Client: The target is a cathepsin propeptide inhibitor domain-containing protein from Leptidea sinapis, possibly just one domain of it. The site spans several helices and their adjoining loops.

Target sequence: MATGRSLSEKPHYKLEDAPQLFEKFIKDYDRKYANDEDRKIHYDAFVRSLEKINKANASNTATFDINKFADYTPEESKHLFGLSKRT

Starting minibinder, 93 residues: SSIREEMIELADMLAFHVIMGGPFSKKELEDILRNIKEMIEELEEEGEEEFEEFIRILREMREELEEVIEGKKPFDAERFLNKLDEFRQKAAQ

The predicted pose of the binder on its target:
Amino acid sequence: MATGRSLSEKPHYKLEDAPQLFEKFIKDYDRKYANDEDRKIHYDAFVRSLEKINKANASNTATFDINKFADYTPEESKHLFGLSKRT
Amino acid sequence: SSIREEMIELADMLAFHVIMGGPFSKKELEDILRNIKEMIEELEEEGEEEFEEFIRILREMREELEEVIEGKKPFDAERFLNKLDEFRQKAAQ
């Protein structure tokens, strides 16, 4: 995934690559899902994050990439902010 | 678990939330503001000169959010993200 990337080049993720990107993400961030349905919910969230990353990068502003929150569902994101702490 | 790791995690968390899109409710803006205030307090407790510029960036973001919450100006996602990017890059050095 780093192949062909330059210092000024922004990431762009083809959604057809999402399954392989998700497998790498799981390894990189040591994700463990309760069951297949939980995994699918988080995969869908991950795909949405890729779409948002692509959209944000198209604006010619700061660069965005996959980070540890890329599989967070909207409910998980709201819960994290409600606690006001990183964890 | 270092303070630098916490700074990077905050930046990543806030940037992620902002790029997922708005508009943000008053409660969501207050939650973002609370996270920023807590990081400012933590960095001030460290007392190291190396954190002074990070605290300045966070205070600018805090002040802008306070004005947004008070209804004095709209939330400027692009400016917020640019400040987060600067903060994160410096924290990772």
């Amino acid at each position: 995934m780093a192949t062909g990337r330059s210092l000024s080049e922004k990431p762009h993720y083809k959604l057809e690559d999402a399954p392989q990107l998700f497998e790498k993400f799981i390894k990189d961030y040591d994700r463990k899902y309760a069951n297949d349905e939980d995994r699918k919910i988080h995969y869908d969230a991950f795909v949405r994050s890729l779409e948002k990353i692509n959209k944000a990068n198209a604006s010619n502003t700061a660069t965005f990439d996959i980070n540890k929150f890329a599989d967070y569902t909207p409910e998980e994101s709201k819960h994290l902010f409600g606690l006001s702490k990183r964890t | 678990s270092s303070i630098r790791e916490e700074m990077i995690e905050l930046a990543d968390m806030l940037a992620f939330h902002v790029i997922m899109g708005g508009p943000f409710s008053k409660k969501e803006l207050e939650d973002i503001l609370r996270n920023i205030k807590e990081m400012i307090e933590e960095l001030e407790e460290e007392g190291e000169e190396e954190f002074e510029e990070f605290i300045r960036i966070l205070r600018e973001m805090r002040e802008e959010l306070e004005e947004v919450i008070e209804g004095k100006k709209p939330f400027d996602a692009e400016r917020f993200l640019n400040k987060l990017d600067e903060f994160r890059q410096k924290a990772a050095q």

How do they meet?

Consultant: The binder's first helix lies against target residues including K52, N67, F69 and F81. Its second helix also meets target F81, and its fourth reaches target A62 and F64. However plausible, all the structures and binding effects here are computed, not measured.

Client: Each variant is compared with its parent, the best design so far. What does A77→S do to the binder?

Consultant: Predicted binding is unchanged. Neither alanine nor serine keeps a steady hold on the target from this helix 4 position, so the starting design remains the parent.

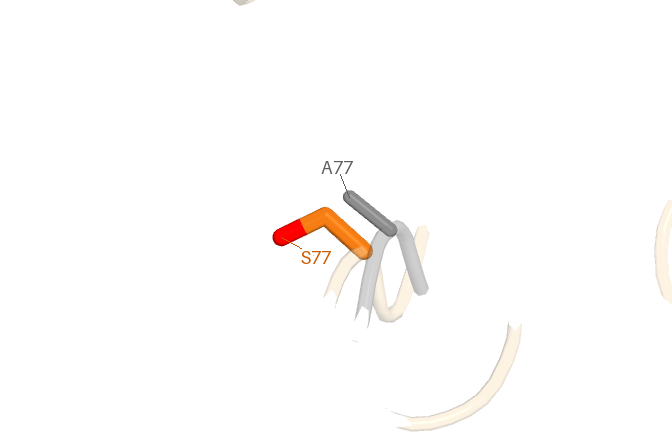
A77→S has no target residue near enough to draw; close-ups show the old side chain gray, the new one orange and target residues blue. The close-ups each come from a single predicted structure, whose polar contacts are dashed; the description keeps to bonds found in a majority of the models.

Client: And F16→H, in helix 1?

Consultant: This variant is a better predicted binder and becomes the parent. Phenylalanine rests against target F69 and Y72. Histidine rests against target F69 and A70 and hydrogen-bonds to the F69 backbone. A ring with polar nitrogens probably suits a spot offering both an aromatic neighbour and an accessible backbone.

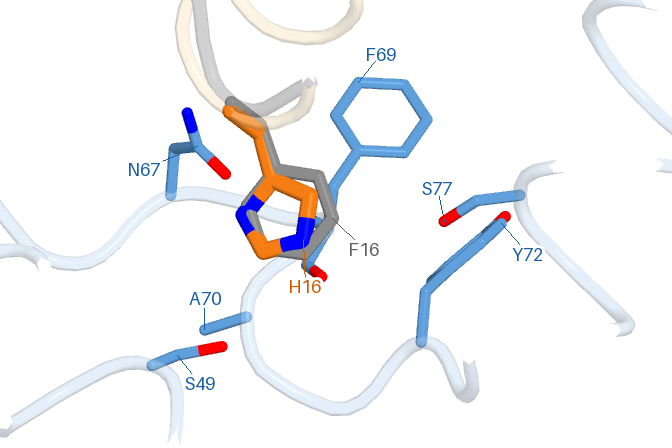
F16→H with target residues including F69, A70 and Y72.

Client: What about E6→W, earlier in that helix?

Consultant: It ranks worse and is dropped. Glutamate has no lasting target contact, whereas tryptophan lies against target R86 and hydrogen-bonds to the backbone of target S84. Binder I3 and E46 also pick up R86, but binder L14 loses target F81. The new contacts may come at the expense of a more useful hydrophobic one.

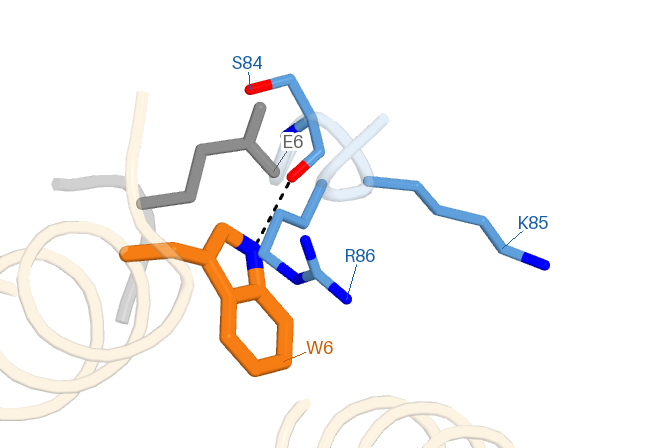
E6→W beside target S84, K85 and R86.

Client: How does E9→Y fare, one turn along?

Consultant: It ranks about level, and the parent stays. Tyrosine preserves glutamate's packing against target K68 and F69 but gives up the salt bridges to target K68 and K85. Those charge pairs appear dispensable, at least with a ring in their place.

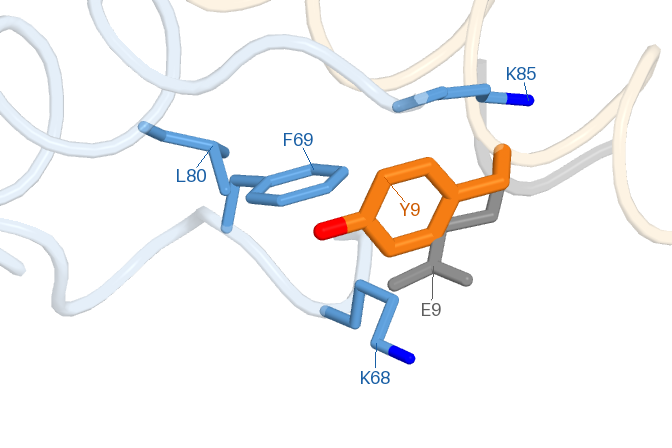
E9→Y among target K68, F69, L80 and K85.

Client: What happens with D12→N, also in helix 1?

Consultant: Predicted binding is greatly reduced, so aspartate stays. Both residues touch target N67 and make a backbone hydrogen bond with it, but asparagine loses target F69. Elsewhere, binder E38 loses its hydrogen bond to target S84, while binder R88 gains one to the backbone of target T63. The charge may help seat the helix, though these contacts hardly explain so large a drop.

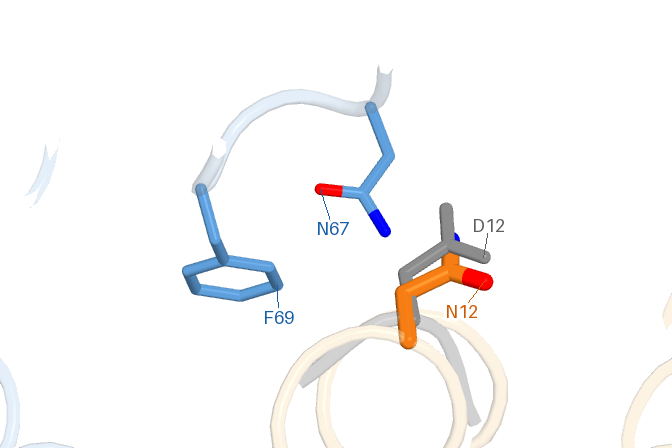
D12→N next to target N67 and F69.

Client: And M20→A, near that helix's end?

Consultant: The variant ranks lower and is set aside. Methionine spans target R48 and K52, while alanine reaches only K52. Length probably matters for lying along the hydrocarbon stems of these charged residues.

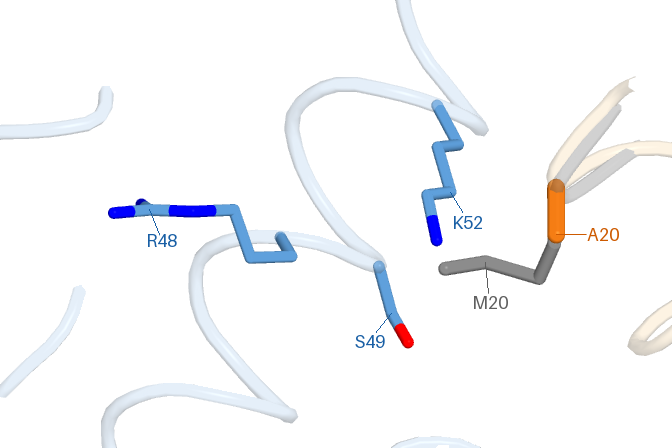
M20→A facing target R48, S49 and K52.

Client: What does D31→N do in helix 2?

Consultant: It is predicted to be harmless, but isn't carried forward. The position trades target F81 for L83, and binder E38 loses its hydrogen bond to target S84. That suggests the same lost bond doesn't by itself explain D12→N.

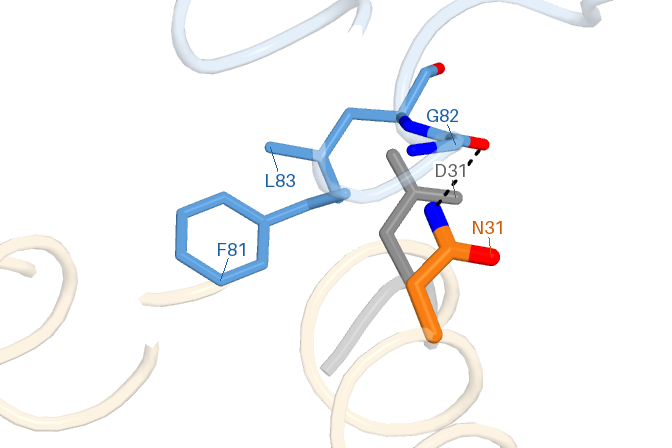
D31→N alongside target F81, G82 and L83.

Client: Back in helix 1, what about E6→G?

Consultant: The ranking holds steady, and the parent is retained. Neither residue engages the target consistently. Since this side chain can go, tryptophan's penalty probably comes from added bulk rather than lost charge.

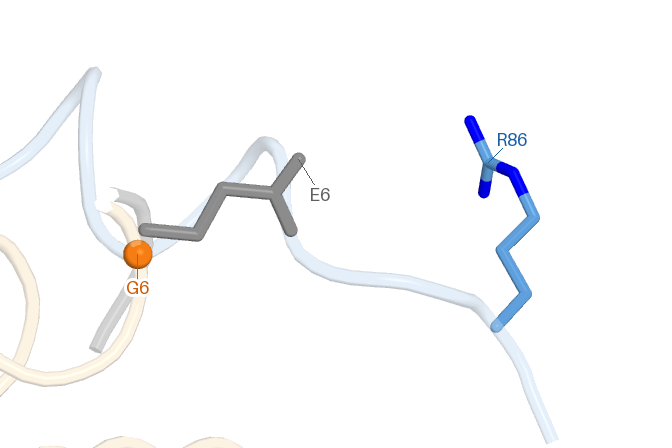
E6→G near target R86.

Client: How about L14→F, in the same helix?

Consultant: That makes a poorer predicted binder, so leucine stays. Leucine nestles against target F81, but phenylalanine only grazes it, and the bond from binder E38 to target S84 disappears. The larger, flatter side chain seems to fit less well despite being hydrophobic.

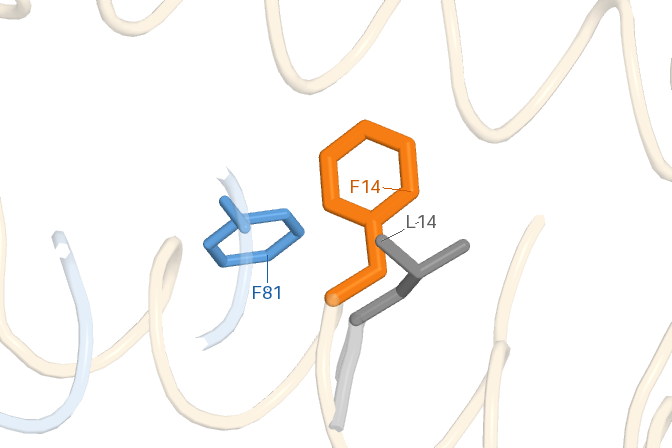
L14→F with target F81.

Client: What comes of A77→P in helix 4?

Consultant: Predicted binding is essentially unchanged, and alanine is kept. Neither residue has a stable target contact. Proline often disrupts helices, but this position apparently accommodates it, as it does serine.

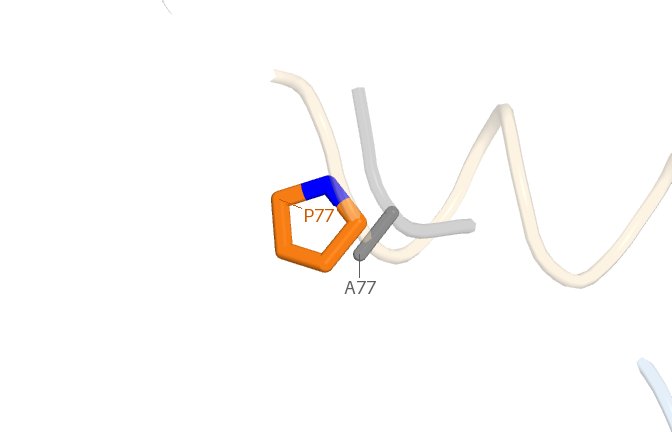
A77→P, with no target residue close enough to show.

Client: And L14→A in helix 1?

Consultant: This edit is predicted to be harmful and is discarded. Alanine scarcely reaches target F81, which leucine contacts. Hydrogen bonds also vanish from binder R34 to that residue's backbone and from binder E38 to target S84. With both larger and smaller replacements ranking lower, leucine's size and shape appear to matter.

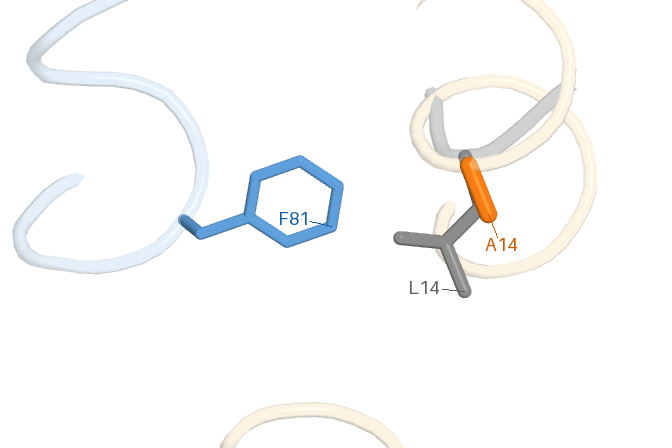
L14→A opposite target F81.

Client: What about I32→D in helix 2?

Consultant: It ranks far worse, so isoleucine remains. Isoleucine sits against target F81; with aspartate, the binder can't be placed reliably, leaving no new contacts to interpret. A likely cause is the cost of burying a charge against an aromatic ring.

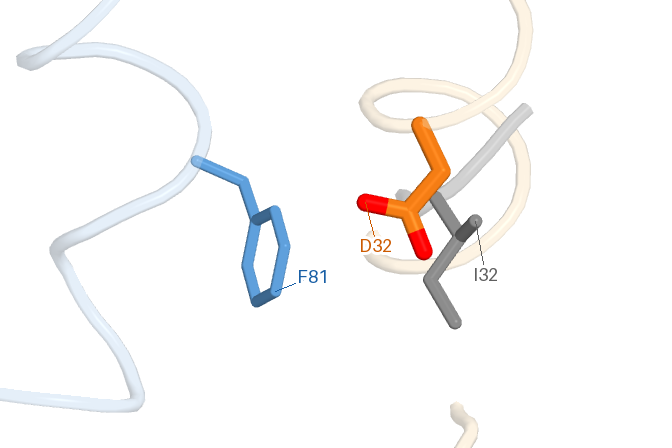
I32→D and target F81.

Client: How does I19→L do in helix 1?

Consultant: Predicted binding is improved, and this variant, which also carries H16, becomes the parent. Isoleucine touches target K52, I53, A56 and F64; leucine keeps only K52 and I53. Meanwhile, binder H16 gains a hydrogen bond to the backbone of target Y72, and binder E28 meets target K78. Moving the side chain's branch outward may let neighbouring parts of the interface settle better.

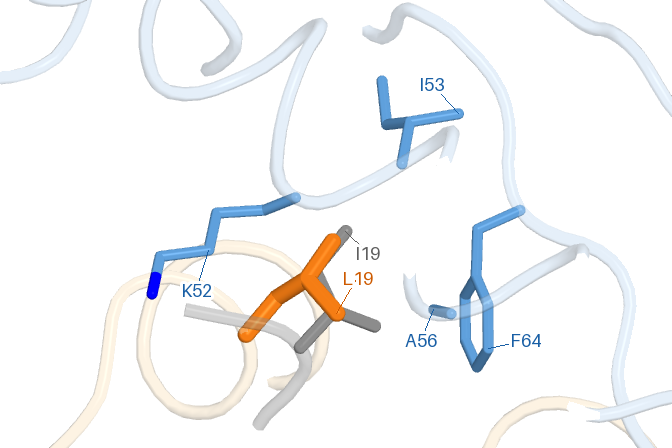
I19→L among target K52, I53, A56 and F64.

Client: What is the effect of D31→G in helix 2?

Consultant: It ranks about the same and isn't adopted. Glycine gives up most of aspartate's contact with target F81. Binder H16 and N35 lose hydrogen bonds to the backbones of target Y72 and F81 respectively, while binder E28 gains target L83. Position 31 looks tolerant, and the Y72 bond alone is unlikely to explain the gain from I19→L.

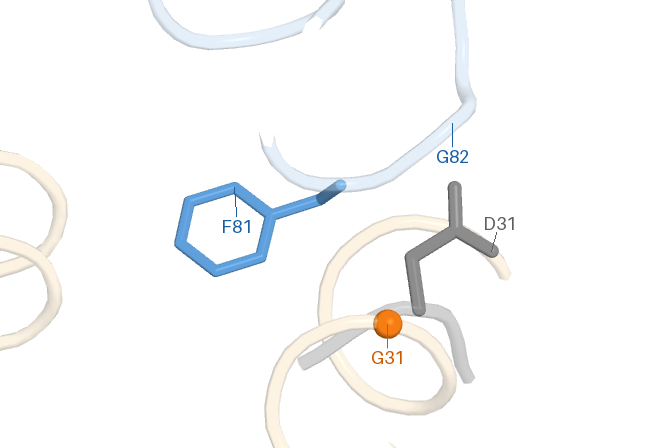
D31→G beside target F81 and G82.

Client: And E78→K, in helix 4?

Consultant: The variant is a poorer predicted binder, so glutamate stays. Glutamate only brushes target T61, whereas lysine settles against it. The added contact doesn't explain the decline; reversing the charge may play a part.

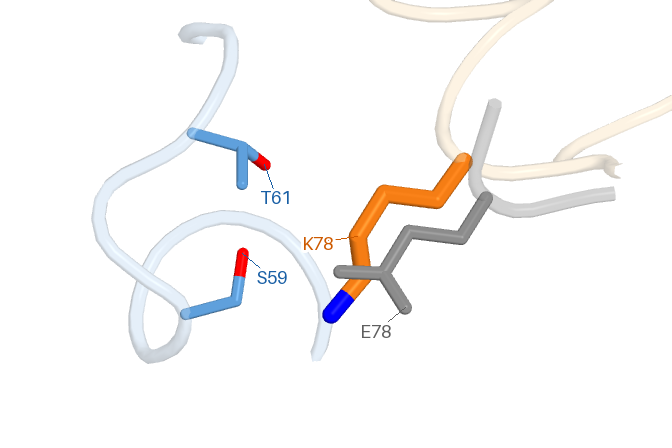
E78→K near target S59 and T61.

Client: What does M20→Q do in helix 1?

Consultant: It ranks far lower and is rejected. In this parent, methionine lies against target R48 and S49, while glutamine merely skims target K52. Binder H16 loses target A70 and its bond to the Y72 backbone, bonding to target S77 instead. Binder L19 shifts from target K52 to F64, and binder E9 gains packing against target K68. Together with M20→A, this suggests the position needs both reach and nonpolar character.

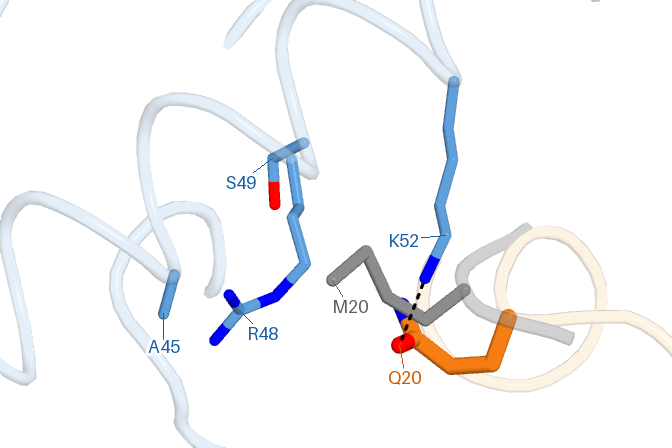
M20→Q facing target A45, R48, S49 and K52.

Client: Which design comes out on top?

Consultant: The one carrying F16→H and I19→L. It ranks far better than the start, and its interface is predicted with confidence.

Its sequence: SSIREEMIELADMLAHHVLMGGPFSKKELEDILRNIKEMIEELEEEGEEEFEEFIRILREMREELEEVIEGKKPFDAERFLNKLDEFRQKAAQ

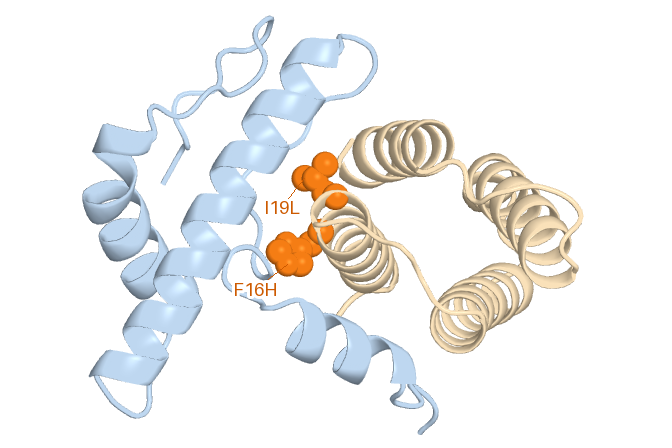
The whole final complex, with the target pale blue, the binder pale orange and the changed side chains, H16 and L19, as orange spheres.

Client: So what does this target want from a binder?

Consultant: The predictions favor a close hydrophobic fit around target F81, supplied by binder M13, L14 and I32, with binder H17 alongside and binder R34 and N35 bonding to the target backbone. Near target N67 and F69, they favor aspartate at binder position 12 and histidine at 16, a ring that both packs and hydrogen-bonds. Against the target helix bearing R48 to I53, they prefer leucine at binder position 19 and a long, nonpolar methionine at 20.

They argue against a charge at binder position 32, asparagine at 12, a short or polar residue at 20, resizing 14, tryptophan at 6 and lysine at 78. Binder positions 9, 31 and 77 tolerate the replacements tried without gaining from them. Extra contacts alone don't raise the ranking: shape and chemistry at the central positions appear to matter more.